# Mutating a nanobody against nuclear transport factor 2B-like

The surface this nanobody covers is mostly β-sheet, with leucine and methionine side chains lying among small polar residues and a few charged ones. It belongs to the nuclear transport factor 2B-like protein of Syzygium oleosum.

Target: MEEGNQDLKIAAAKRFLENYYRTFDANGADLASLYREESVMIFEGRKLQGKEAILAELTSLQQCRHQILTIGCQPTPLGSSDLLATVSGNIWLDGKQDARLFAQMFMLVPTPEGSFYVSRSTFLYLVSELRGTFVA

Starting nanobody: QVQLQESGGGLVQAGGSLRLSCAASGNTSSIIYIGWYRQAPGKEREFVAGILGGRPYYADSVKGRFTISRDNAKNTVYLQMNSLKPEDTAVYYCAALSRDDLDLYWGQGTQVTVSS

Predicted structure:
């Protein structure tokens, strides 16, 4: 039963991610409270440093809808309280009919309020049409 | 940190085959995603194939012709490219995602040229 403290945290992280995409699809600017100045996002190979740069990218995705297909969560190997989450799913952009596969990884840091903030994230399209510029 | 080295590119006639290799070194146990991307002259880089969570993914333009596979003992990922077409001409890049920092690490690229 209570060896499930990690299981409860994992379940909370999955609910957090479901709400993350629901919030994203409703109004991406409302994701601001989930990022910090130290947060980093890799978006299709482009590194975005800090809450401001991250939100600018996320709010540029007009009329998007996410559908989660898989969520995996696991503790990090260094014994911290952080969770590594891996999401795959479909995204629709700009009201288009065709979905695009995506993968997104999150490093989730628990907050005192019992939620999380996103310390790092990496977003990849798993389709040939890429939205970002190539950065090597 | 992760280092990637692509190999296996070259000149091939349409209908031919090539196998690309992506050898990983450094902290290879941290890799949770590895994929192939390509960039033709004057075009943006595009996804070709990747492995995430042990599961392969393919761009629609290469399904049925390309196969991604992994040799864990050699820390190497392969892209078998069959039935090559001139539009497959590009520099092919390998990319890996590390769970430690969620950074993408890129190789230097290998040129594939498919002639008519």

Numbering is sequential along each chain and follows no antibody scheme. All structures and outcomes here come from computational prediction, with no assay behind them.

## Design 1: A59→T/L97→T

Which way does predicted binding move with A59→T in CDR2 and L97→T in CDR3?

Result: Upward, compared with the starting nanobody.

A59 rests against the target's S128, whereas T59 adds a hydroxyl and hydrogen-bonds to that serine, including its backbone. T97 keeps the leucine's contact with target M105 but lets go of T122. The hydrogen bonds may explain the gain, though neither mutation is tested alone. Both carry forward.

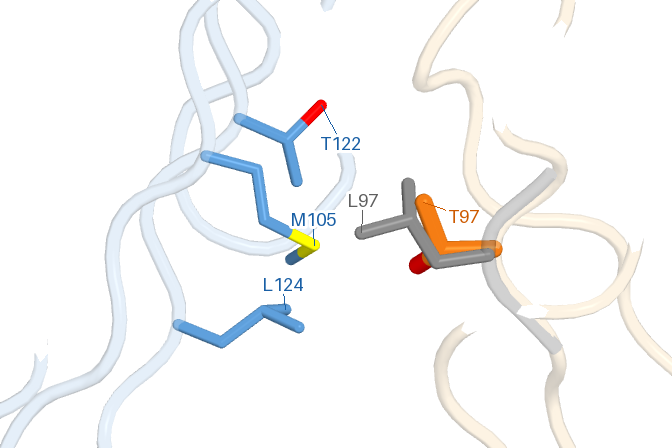
L97→T beside target M105, T122 and L124, with the old side chain gray, the new one orange and target residues blue. Here and below, any dashes link polar atoms that lie close in one sampled model; the text follows the consensus of the predictions, so the two can differ.

## Design 2: D103→E/L104→A

Does predicted binding go down after D103→E/L104→A in CDR3?

Result: Yes, sharply.

In the best design so far, D103 forms a salt bridge with target K47, and L104 lies against target L124. Glutamate places the charge farther out, and alanine removes most of a hydrophobic side chain. Either could hurt, but the variant cannot be placed reliably on the target. Neither is kept.

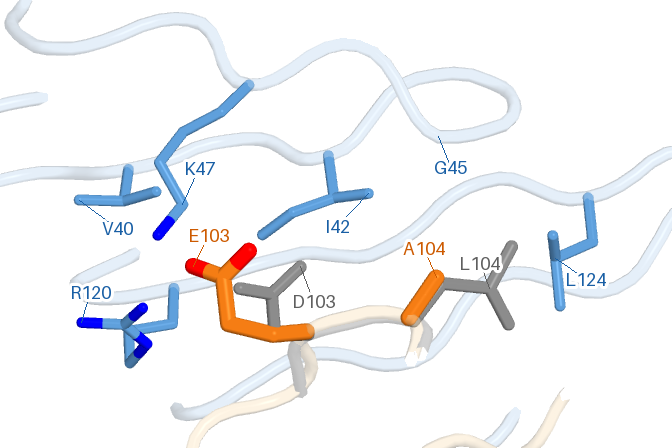
D103→E/L104→A overlaid on the earlier design's pose, near target I42, K47, R120 and L124.

## Design 3: Y33→F

Is the CDR1 variant Y33→F predicted to bind more poorly than the best design so far?

Result: No, the two are comparable.

Both rings sit against target L124, suggesting that the hydroxyl adds little. With nothing gained, Y33 stays.

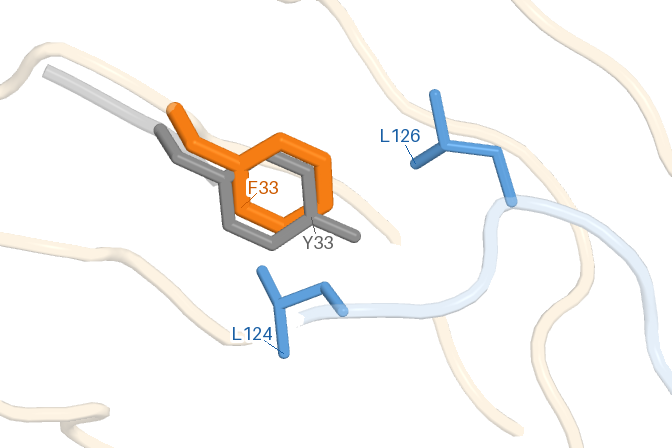
Y33→F beside target L124 and L126.

## Design 4: L102→N

Where does L102→N in CDR3 take predicted binding?

Result: Steeply downward.

L102 nestles among the target's M105, F106, R120 and S121, and its backbone hydrogen-bonds to target T122. Asparagine is similar in size but polar, probably a poor match for this partly hydrophobic patch. No dependable binding pose emerges, and leucine stays.

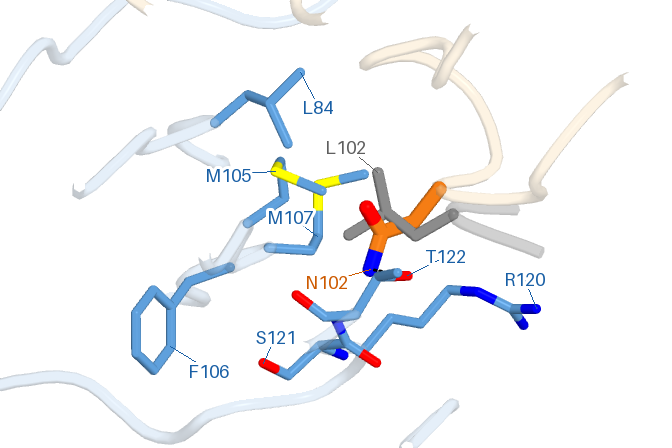
L102→N among target M105, F106, R120, S121 and T122.

## Design 5: L52→V/T59→M

After L52→V/T59→M in CDR2, does modelled binding fall?

Result: Yes, by a wide margin.

L52 contacts target T86, while the shorter valine meets target A103 and L126 instead. M59 only grazes target S128, giving up threonine's hydrogen bonds. Either change could be responsible, and both are dropped.

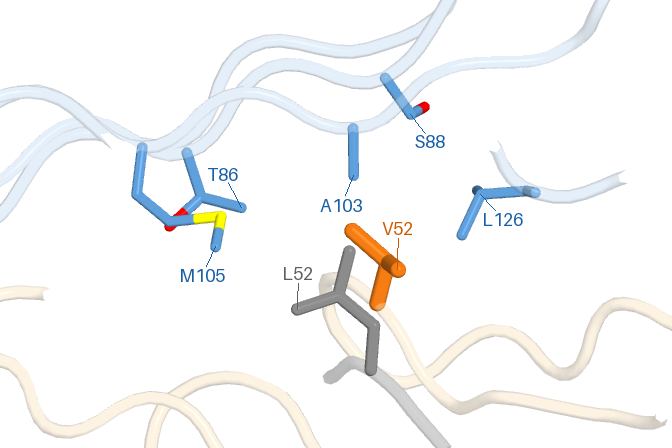
L52→V near target T86, S88, A103, M105 and L126.

## Design 6: Y58→F

Should we expect Y58→F in CDR2 to bind less well than the best design so far?

Result: No, predicted binding is about level.

Either ring merely brushes target L126, so the hydroxyl seems to have little to do at the interface. A few contacts shift elsewhere to no net effect, and Y58 remains.

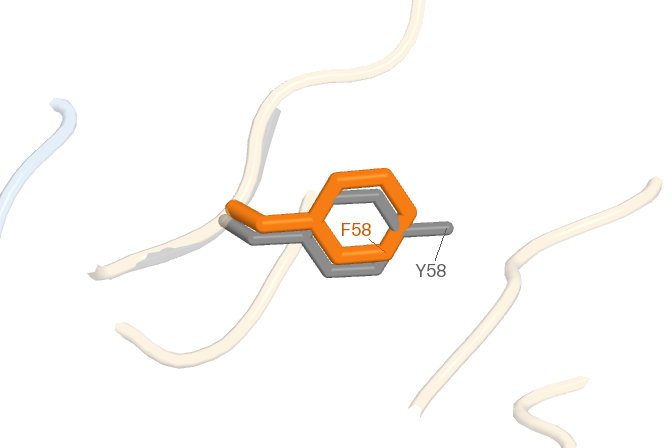
Y58→F, with no target residue close enough to be drawn.

## Design 7: Y57→F/D101→E

In which direction do Y57→F in CDR2 and D101→E in CDR3 move computed binding?

Result: Far downward.

F57 keeps tyrosine's contacts with target L101 and L126. E101 leans on target R120 but lacks the backbone hydrogen bond that D101 makes to it. Elsewhere, the binder loses E46's hydrogen bond to target S128, L52's contact with target T86 and D103's salt bridge. These conservative mutations seem to unsettle the wider interface, though their effects cannot be separated. Neither is kept.

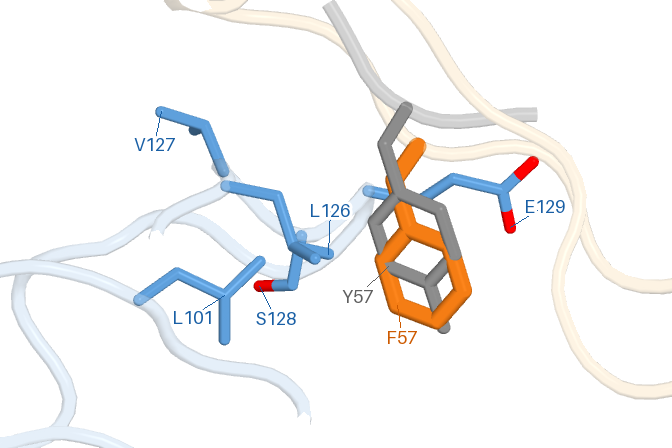
Y57→F near target L101, L126, V127 and S128.

## Design 8: Y58→E/D103→V

Does predicted binding weaken with Y58→E in CDR2 and D103→V in CDR3?

Result: Yes, greatly.

Y58's light touch on target L126 gives way to no consistent contact. V103 cannot pair with target K47 and hardly reaches target R120. The lost salt bridge may contribute, as may replacing a ring with a charge at 58. Both mutations are discarded.

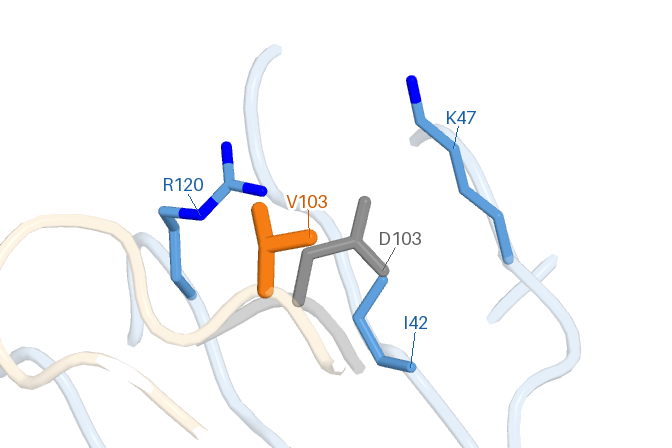
D103→V near target I42, K47 and R120.

## Design 9: L52→N

Is L52→N in CDR2 a poorer predicted binder than the best design so far?

Result: Yes, it is.

Asparagine contacts target A103 in place of T86, and the binder's D103 loses its salt bridge. Valine also leaves T86, which suggests that leucine's hydrophobic reach matters here. L52 stays.

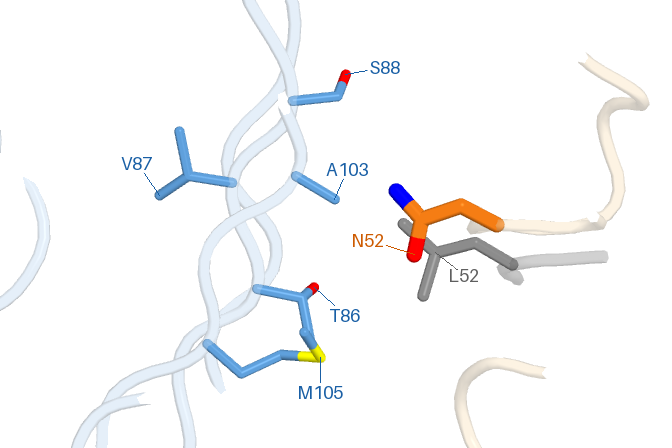
L52→N near target T86, S88, A103 and M105.

## Design 10: L102→V

Which way does modelled binding go with L102→V in CDR3?

Result: Down, and a long way.

Leucine lies against target M105, F106, R120 and S121, but the valine variant has no trustworthy pose. Valine is hydrophobic too, only shorter and branched nearer the backbone. Together with the asparagine result, this suggests that the site needs leucine's shape as well as its greasiness. L102 is retained.

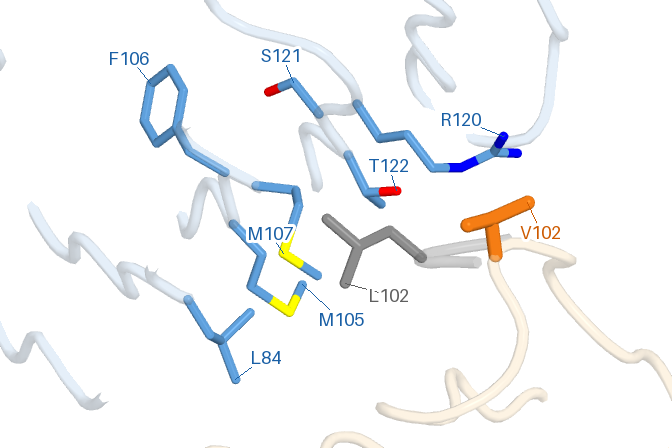
L102→V overlaid on the earlier design's pose, among target M105, F106, R120, S121 and T122.

## Design 11: Y57→S

After Y57→S in CDR2, does computed binding drop?

Result: Yes, severely.

The tyrosine spans target L101 and L126. Serine offers a hydroxyl but no ring to cover those leucines, a likely cause of the loss, although the variant's placement is too uncertain to confirm it. Y57 stays.

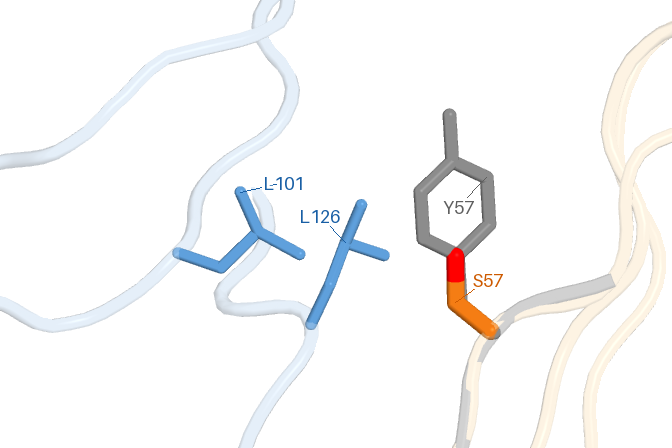
Y57→S overlaid on the earlier design's pose, beside target L101 and L126.

## Design 12: D103→M

Would D103→M in CDR3 bind more weakly than the best design so far?

Result: Yes, it is predicted to.

Methionine trades the salt bridge to target K47 for hydrophobic contact with target I42, apparently an unequal exchange. Aspartate remains.

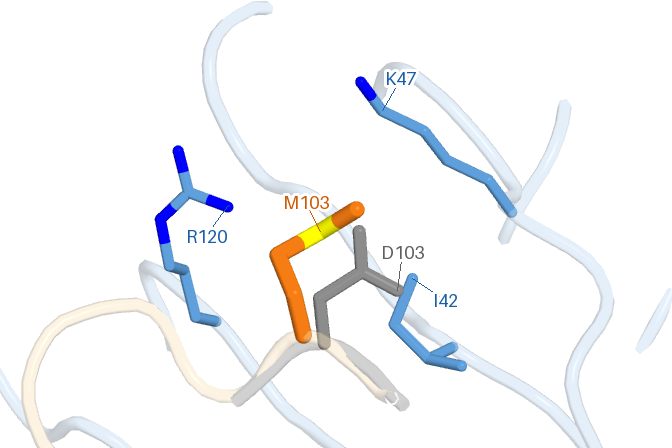
D103→M near target I42, K47 and R120.

## Design 13: I32→P

Where does predicted binding head with I32→P in CDR1?

Result: Upward.

Proline touches target L84 and M105 just as isoleucine does, so its own contacts do not explain the gain. Elsewhere, the binder's Y33 picks up target L126 and its L52 picks up target S88 and A103, while its E46 loses the hydrogen bond to target S128. Proline restricts the backbone and may settle CDR1 in a way that helps nearby residues fit. P32 carries forward with T59 and T97.

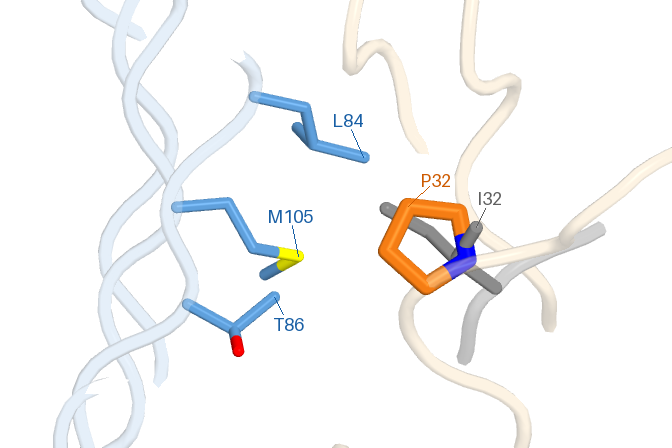
I32→P beside target L84, T86 and M105.

## Design 14: P32→L/Y57→V

Does modelled binding decline with P32→L in CDR1 and Y57→V in CDR2?

Result: Yes, steeply.

L32 keeps proline's contacts with target L84 and M105 and adds T86. In the best design so far, Y57 hydrogen-bonds to target S88 and covers L101 and L126, whereas valine loses that bond and only skims the leucines. The missing ring echoes Y57→S, but losing proline may also cost something. Neither mutation is kept.

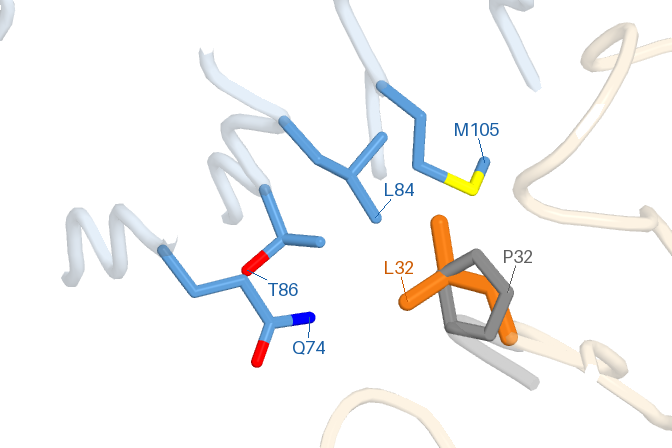
P32→L near target Q74, L84, T86 and M105.

## Design 15: Y33→V

Is Y33→V in CDR1 expected to bind more poorly than the best design so far?

Result: Yes, the prediction is much weaker.

Y33 now reaches target M105, L124 and L126, while valine reaches only M105. Since phenylalanine is tolerated in design 3, the large ring is probably what counts. Y33 stays.

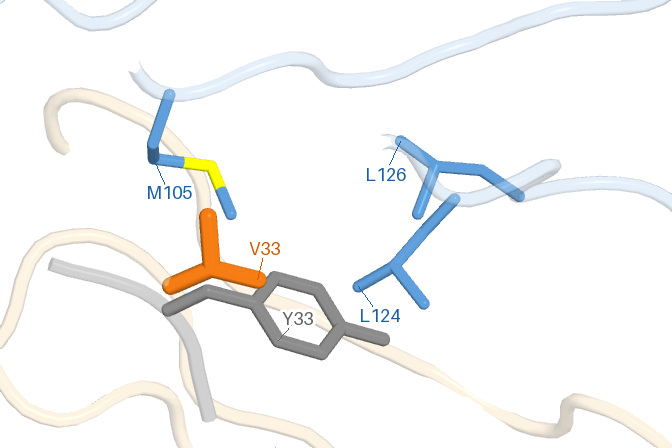
Y33→V beside target M105, L124 and L126.

## Design 16: Y33→D/D103→Y

How does predicted binding shift with Y33→D in CDR1 and D103→Y in CDR3?

Result: Sharply downward.

A short, charged side chain replaces the ring over target M105, L124 and L126. A bulky ring replaces D103, which now rests on target I42. Either could be disruptive, and there is no reliable pose to tell them apart. Both are dropped.

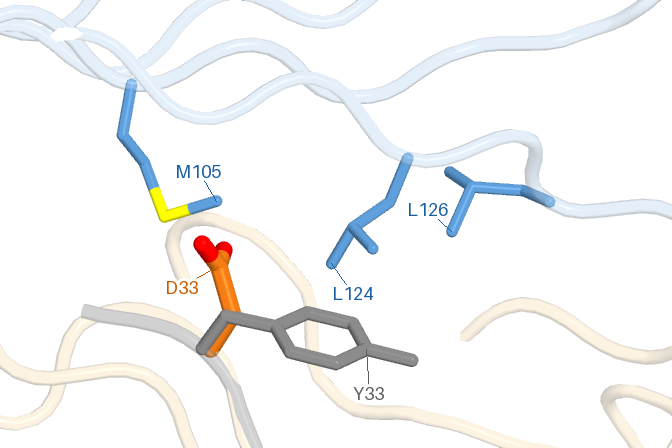
Y33→D overlaid on the earlier design's pose, beside target M105, L124 and L126.

## The final design: I32→P/A59→T/L97→T

Design 13 is the best overall, with a confidently modelled interface and far better predicted binding than the starting nanobody.

Final nanobody: QVQLQESGGGLVQAGGSLRLSCAASGNTSSIPYIGWYRQAPGKEREFVAGILGGRPYYTDSVKGRFTISRDNAKNTVYLQMNSLKPEDTAVYYCAATSRDDLDLYWGQGTQVTVSS

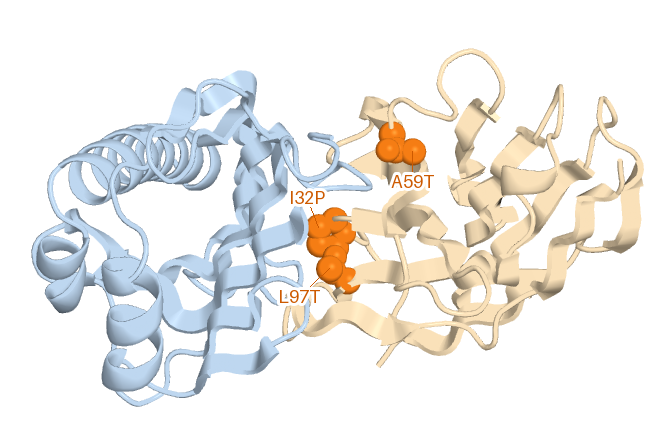
The final complex, with the target pale blue, the binder pale orange and the mutated side chains P32, T59 and T97 as orange spheres.

## What this target wants

The predictions favor a binder that covers the sheet's hydrophobic side chains closely. That means leucine at binder position 102 against target M105 and F106, an aromatic ring at 33 over target L124 and L126, tyrosine at 57 across target S88, L101 and L126, and leucine at 52 reaching target T86.

They also favor proline at binder position 32 and the threonine pair at 59 and 97, with T59 hydrogen-bonding to target S128. Aspartate fares best at 103, although its salt bridge is absent from the final model. The hydroxyls of binder Y33 and Y58 appear optional.

The changes to avoid, on these predictions, are shrinking the rings at 33 and 57, shortening the leucine at 102, and putting a polar side chain such as asparagine at 52 or 102.